Reshaping a nanobody against ribose-5-phosphate isomerase B

The target is ribose-5-phosphate isomerase B from the PVC group of bacteria: MKLVLAADPIALNLKDAILAHVKEKGHDVVDVGSTRETNVDYFDCAQTACKLLQAGQADRAILFCGTGMGMSIIANKFAGITASVVETIHSAKMCRAINDANVLALGSMLWGEWNAKLAVDAFLETELADTLPDFKDYLINAKAKIQAIDEANLRIPSHPTA

The starting binder is a nanobody of 125 residues: QVQLVESGGGVVQTGDSLMLSCTVSGHTSKDRADGWFRQTPRKQREFVAAIIGEVGIQIYGNSVKGRFTVSRDNAKNMVYLRMNSLKPEDTAVYFCAVTSGKFTTVGYPEDYQYWGQGTQVTVSS

Predicted structure:
């Protein structure tokens, strides 16, 4: 699948390990920085990754910072993006199965490479309602409700006063 | 055959603006990145800016963010770098570069298969 990766400089070692891992698994990967040669502000590389997702140039994103929290907060400001910061392999699976998350956020201060590779595999291999077939219709409807909440609350209304 | 030709370099003063152009000829992929790099005598090539994919998503190095703008005109096969608020530290040879299609890392010069010959930009105090 098409993946985009973005990382804060504090997370470059973890990002490089995941980049190599997902390439070895046969994914098409774009790394939008930061890198050791390209010092891009993590706010900008997170936005670039989200814009590539919105444009259909990537299927999922994996974002890295110290805790993963800043990356997930930024990504959730973008329409059509559901980002989850996770600290366990199981939650990496379940953000897909329950919420259809298209962005995984990982903290380099919280993850070792071995377990992060397993979390990324779970994130990439899991579809909505996997292991939860009796809840599939509910989960589809829940996703639509969350999207409606986004439309109603994250944008200042531009409705004219007349 | 892909060929790249930069133009628009020159000598300017601190605070001035300058626009570089790059003509990209030959067949290239829709999934490519068009990049600008710069080189001073002391340093390896530094990533300046890139424009990614058909939709044209822009990315900037921190040293130029907010001052430089990358753009592309697909009808004319042109890539541009508008440089505002120039500083003496921006003095360098500027290169445009294009990936052959699929690439891994937007800021890595080794992912760019095609390069222009460079154009000198000199910013006086």
């Amino acid at each position: 699948m098409k993946l985009v990766l973005a990382a804060d400089p504090i997370a470059l070692n973890l990002k490089d390990a995941i980049l190599a891992h997902v390439k070895e698994k046969g994914h098409d990967v774009v790394d939008v920085g930061s890198t050791r040669e390209t010092n891009v502000d993590y706010f900008d590389c997170a936005q670039t990754a989200c814009k590539l997702l919105q444009a259909g140039q990537a299927d999922r994103a994996i974002l890295f910072c110290g805790t993963g929290m800043g990356m997930s907060i930024i990504a959730n400001k973008f329409a059509g993006i559901t980002a989850s910061v996770v600290e366990t392999i199981h939650s990496a699976k379940m953000c897909r199965a329950i919420n259809d998350a298209n962005v995984l956020a990982l903290g380099s201060m919280l993850w070792g490479e071995w377990n992060a590779k397993l979390a990324v595999d779970a994130f990439l291999e899991t579809e909505l309602a996997d292991t939860l077939p009796d809840f599939k219709d509910y989960l589809i409807n829940a996703k639509a409700k969350i999207q409606a909440i986004d439309e109603a609350n994250l944008r200042i209304p531009s409705h004219p006063t007349a | 055959q892909v060929q790249l030709v930069e133009s628009g370099g020159g000598v300017v003063q601190t605070g001035d603006s300058l626009m570089l152009s790059c003509t990209v000829s030959g067949h290239t992929s829709k999934d490519r990145a068009d990049g600008w790099f710069r080189q001073t005598p002391r340093k390896q090539r530094e990533f300046v800016a890139a424009i990614i994919g058909e939709v044209g998503i822009q990315i900037y190095g921190n040293s130029v963010k907010g001052r430089f703008t990358v753009s592309r005109d697909n009808a004319k096969n042109m890539v541009y770098l508008r440089m505002n608020s120039l500083k003496p530290e921006d003095t360098a040879v500027y290169f445009c570069a294009v990936t052959s299609g699929k690439f891994t890392t937007v800021g890595y010069p080794e992912d760019y298969q095609y390069w222009g010959q460079g154009t000198q930009v000199t910013v006086s105090s």

The site on the target runs from a strand, Asp28 to Asp31, through a loop containing Val32, Thr38 and Val40, to a helix bearing Asp44, Thr48, Lys51 and Leu52. The nanobody lays its CDR3 loop along the strand and sets CDR2 against the helix, while framework residues reach the stretch between them.

All structures and binding effects described here come from computation, with none measured in an experiment. Each trial makes one or more replacements in the parent, meaning the best design so far.

The first trial is Q58H, in CDR2, and predicted binding to the target is about steady. Gln58 only grazes the target's Thr48, and histidine does the same, which suggests that neither contributes much. The starting design remains the parent.

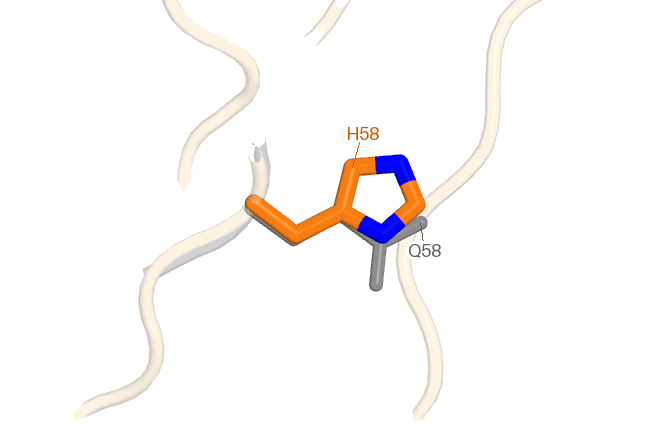
Q58H, with the old side chain gray and the new one orange; target residues, blue in these close-ups, are too distant to be drawn here. Dashes in these pictures mark polar contacts in a single prediction; only those that persist from model to model count as bonds in the text.

Adding G107R to the binder's CDR3 should make binding much weaker. Gly107 uses its backbone to hydrogen-bond with the target's Thr38. Arginine brings a long, charged side chain that may be hard to fit beside this loop, but the variant cannot be placed reliably on the target, so its contacts are unknown. Glycine stays.

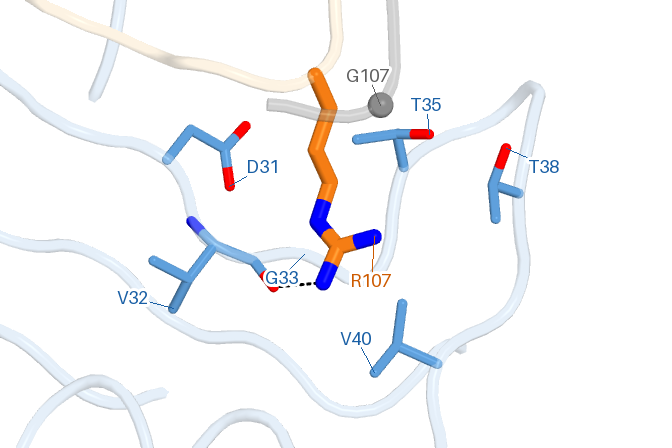
G107R beside the target's Val32, Gly33, Thr35, Thr38 and Val40.

In the K102Y variant, also in CDR3, the binder's predicted hold on the target is weaker. Lys102 rests against the target's Asp28 and forms a salt bridge with it. Uncharged tyrosine cannot supply that attraction, a plausible cause of the loss, though the new complex is too uncertain to inspect. The replacement is dropped.

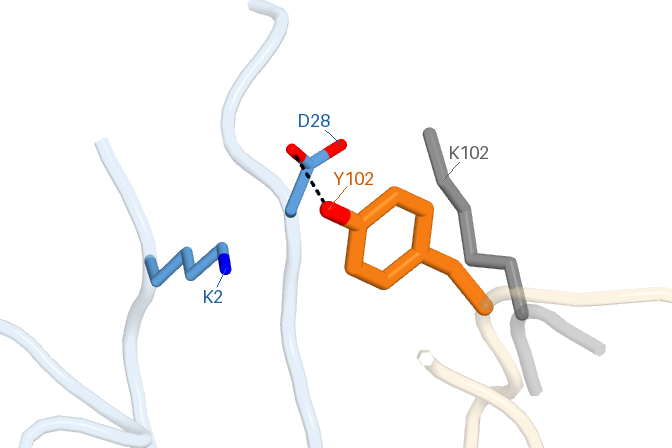
K102Y with the target's Lys2 and Asp28.

For F103T, one step along CDR3, predicted binding is higher. Phe103 lies against the target's Val30, whereas threonine only brushes Val29. Elsewhere, the binder's Thr105 gains a hydrogen bond to the target's Asp31 and its Ile59 reaches Cys45, while its Thr104 loses a hydrogen bond to Lys23. The benefit may be indirect, with a smaller residue that favors extended backbones letting CDR3 settle along the strand. This variant becomes the parent.

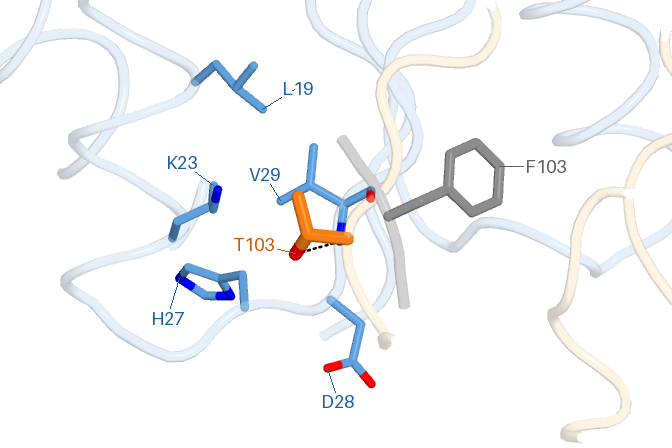
F103T, with the old binder laid onto the new pose, near the target's Leu19, Lys23, Asp28 and Val29.

Putting G107Y into this parent should make binding much weaker. In place of glycine's backbone hydrogen bond to the target's Thr38, tyrosine bonds to the backbone of Val32 and touches Val32, Gly33, Thr35, Thr38 and Val40. Meanwhile the binder's framework Phe47 loses contact with Val40. The ring may win its contacts by disturbing the surrounding fit, and it is not kept.

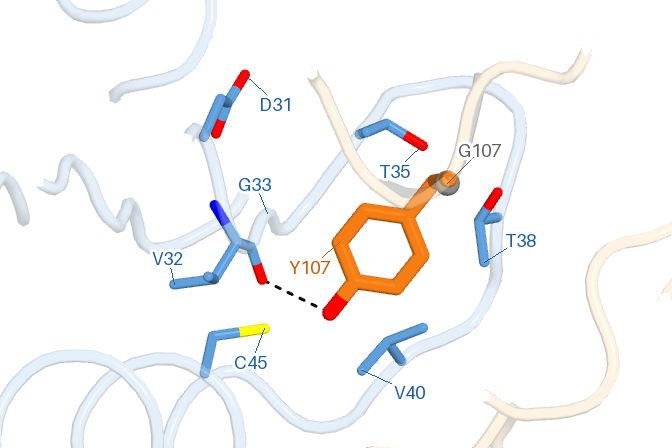
G107Y among the target's Val32, Gly33, Thr35, Thr38 and Val40.

With G53N and V55I in CDR2 and T104E in CDR3, the binder's modelled hold is far weaker. In the parent, Gly53 skims the target's Gln57, Val55 sits against Ala55 and Gln57, and Thr104 pairs its backbone with that of Asp31. No trustworthy arrangement emerges for the variant. A glutamate beside an already acidic strand could be repelled, but added bulk in CDR2 could also be responsible. All three replacements are discarded.

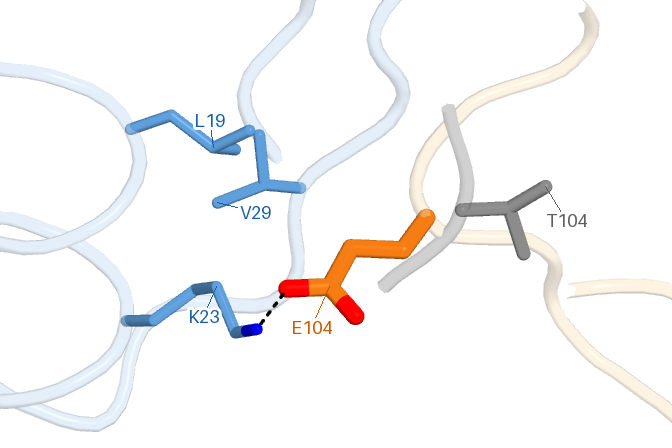
T104E with the target's Leu19, Lys23 and Val29.

For A33I in CDR1 together with T104V, computed binding is much higher. Ala33 has no lasting contact with the target, while the longer isoleucine reaches its Val30, a natural hydrophobic partner. Val104 keeps the backbone hydrogen bond to the target's Asp31 and extends the pairing to Val29, and the binder's Thr103 now meets Leu19. Valine has roughly threonine's shape without the hydroxyl, and it suits strands well. Either replacement could account for the gain, and both go into the new parent.

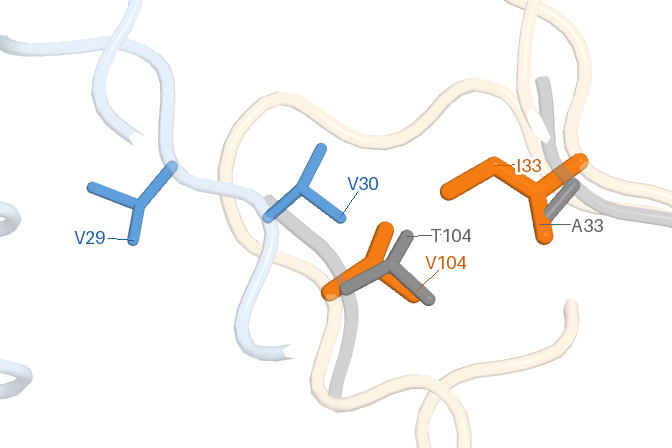
T104V and A33I beside the target's Val29 and Val30.

Adding I57L in CDR2, with Y108S and Q113D in CDR3, should make binding tighter. The binder's Ile57 touches Lys51 and Leu52 on the target helix, and leucine, which branches farther from the backbone, covers Thr48 as well. Ser108 retains little of tyrosine's contact with the target's Thr35, and position 113 has no steady contact before or after. The binder's own Asp31 loses a salt bridge to the target's Lys2, and its Thr103 leaves Leu19. A better fit on the helix may outweigh these losses, though the trial does not isolate it. All three replacements carry forward.

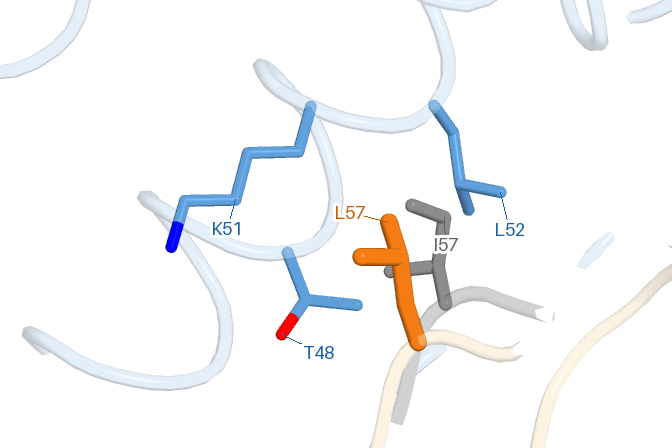
I57L against the target's Thr48, Lys51 and Leu52.

In the variant combining V55P, T103V and G107R, the predicted hold is weaker. Proline gives up Val55's contact with the target's Ala55 and its backbone hydrogen bond to Gln57. Val103 adds the target's Leu19 to threonine's contacts with Lys23 and Val29. Arg107 leans on the target's Val40, while the binder's Ile59 loses Val40 and Cys45 and its Phe47 loses Thr38. The new contacts seem a poor trade for the established ones, and the parent stands.

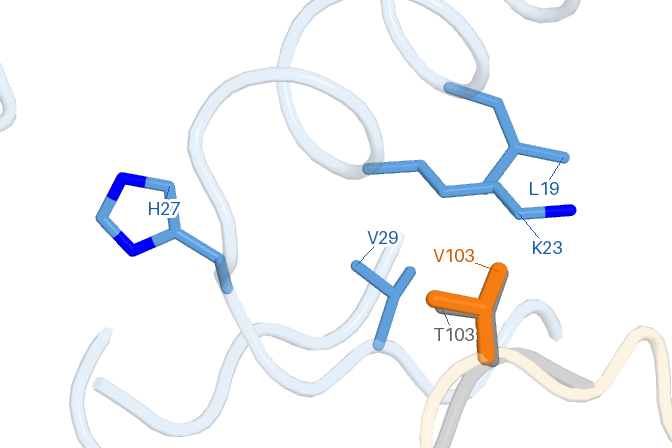
T103V near the target's Leu19, Lys23, His27 and Val29.

For I59M in CDR2 with S108N in CDR3, expected binding is lower. Ile59 nestles among the target's Val32, Val40, Cys45 and Thr48, and methionine keeps all but Cys45. Asn108 loses serine's faint touch on the target's Thr35. The binder's Lys65 also stops resting on Asp44, although its Thr103 regains Leu19. Branched isoleucine may fill its hydrophobic patch better than flexible methionine, but the two replacements cannot be judged separately. Neither is kept.

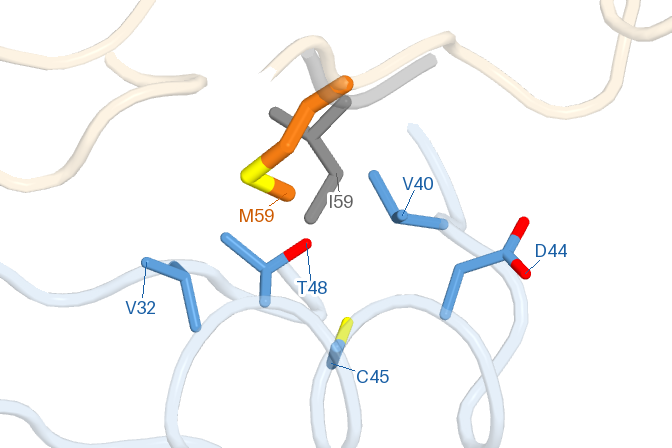
I59M among the target's Val32, Val40, Asp44, Cys45 and Thr48.

Introducing E54W and L57R in CDR2, along with T103S, should make binding much weaker. Trp54 lies against the target's Gln57, which glutamate hardly reaches, and Ser103 swaps packing against the target's Val29 for a hydrogen bond to its backbone. Arg57 abandons Lys51 and Leu52 on the helix, turning toward Gln47 and hydrogen-bonding to Thr48 and the Asp44 backbone. The binder's Ile33, Val55 and Ile59 lose Val30, Ala55 and Cys45, respectively. The new polar bonds apparently fail to repay the lost hydrophobic packing, and the set is dropped.

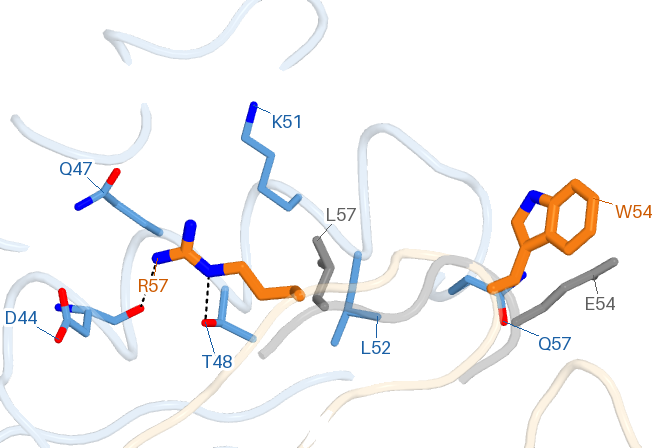
L57R and E54W with the target's Asp44, Gln47, Thr48, Lys51, Leu52 and Gln57.

With S100V, T103V and G107L, all in CDR3, the computed hold is essentially unchanged. Position 100 makes no steady contact either way, and Val103 meets the same target residues as threonine. Where Gly107 just grazes the target's Thr35, leucine spreads over Gly33, Ser34, Thr35, Thr38 and Val40. However, the binder's Ile33, Leu57 and Lys65 lose their packing against Val30, Thr48 and Asp44, respectively. Gains and losses may cancel, so a side chain at 107 can be tolerated, at least in this combination. The parent is retained.

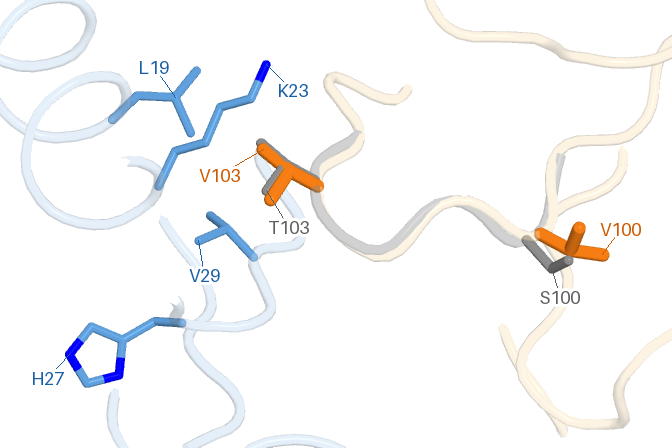
T103V and S100V, shown with the target's Leu19, Lys23, His27 and Val29.

For E54S alone, predicted binding is lower. Glu54 scarcely meets the target's Gln57, while serine hydrogen-bonds to it through both backbone and side chain. The binder's Asn62 also gains contacts with Asn39 and Asp41. These changes do not explain the decline, and glutamate stays.

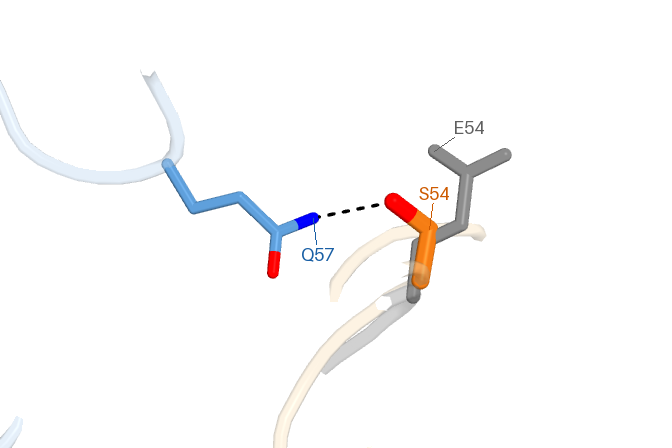
E54S next to the target's Gln57.

Adding K102F and T105I to CDR3 should make binding much weaker. In this parent, Lys102 lies against the target's Asp28 and pairs its backbone with Val29, and phenylalanine does neither. Ile105 still touches the target's Asp31 and reaches Leu19, but lacks the hydroxyl for threonine's hydrogen bond. Elsewhere the binder recovers polar contacts with the target's Lys2 and Asn39 and loses packing against Asp44. The likely problem is that hydrophobic side chains make poor partners for the strand's aspartates. Both replacements are discarded.

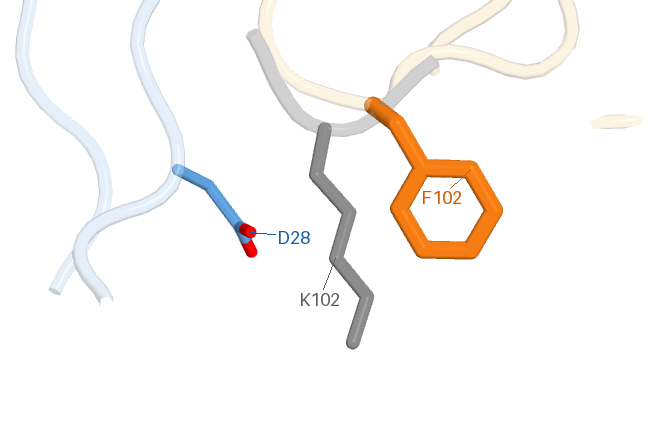
K102F beside the target's Asp28.

In the L57D variant, the binder's predicted hold is weaker. Aspartate stays against the target's Lys51 and Leu52 but loses Thr48, and it forms no salt bridge with the lysine. Gains elsewhere, with the target's Lys2, Asn39 and Asp41, do not appear to compensate. This face of the helix seems to prefer a hydrophobic partner, so leucine stays.

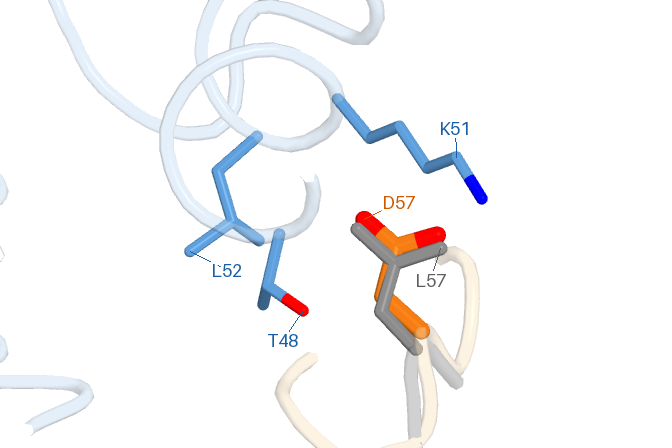
L57D against the target's Thr48, Lys51 and Leu52.

The best design overall carries A33I, I57L, F103T, T104V, Y108S and Q113D. Its interface is modelled with confidence, and it is predicted to bind far better than the start: QVQLVESGGGVVQTGDSLMLSCTVSGHTSKDRIDGWFRQTPRKQREFVAAIIGEVGLQIYGNSVKGRFTVSRDNAKNMVYLRMNSLKPEDTAVYFCAVTSGKTVTVGSPEDYDYWGQGTQVTVSS

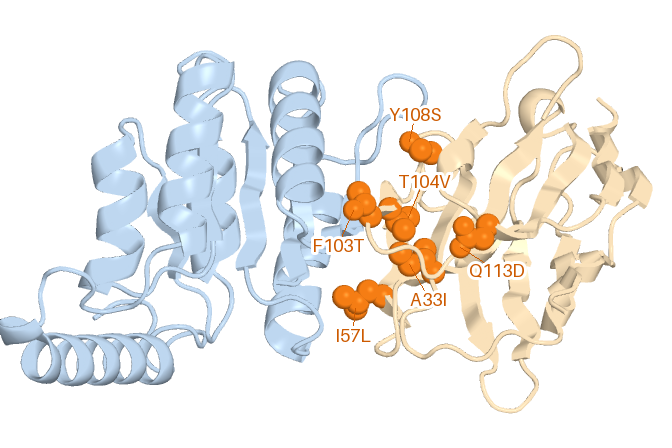
The final complex, with the target pale blue, the binder pale orange and the side chains that differ from the start as orange spheres.

Against this target, the predictions favor a CDR3 that pairs with the strand, using the backbones of binder residues 102, 104 and 106 to hydrogen-bond with the target's Val29 and Asp31. Compact, branched threonine or valine suits positions 103 and 104, while Lys102 and Thr105 offer polar partners to the target's Asp28 and Asp31. Around this, they favor aliphatic side chains on the binder: Ile33 on the target's Val30, Ile52 and Leu57 on the helix, Val55 by Ala55, and Ile59 among Val32, Val40 and Cys45. The framework residues Phe47, Asn62 and Lys65, never replaced here, complete the interface from the target's Thr38 to Asp44.

The predictions disfavor aromatic rings at binder positions 102 and 103, charge at 57, serine at 54, and arginine or tyrosine at 107. They also give little reason to chase extra contacts at one residue when the price is packing elsewhere in the interface.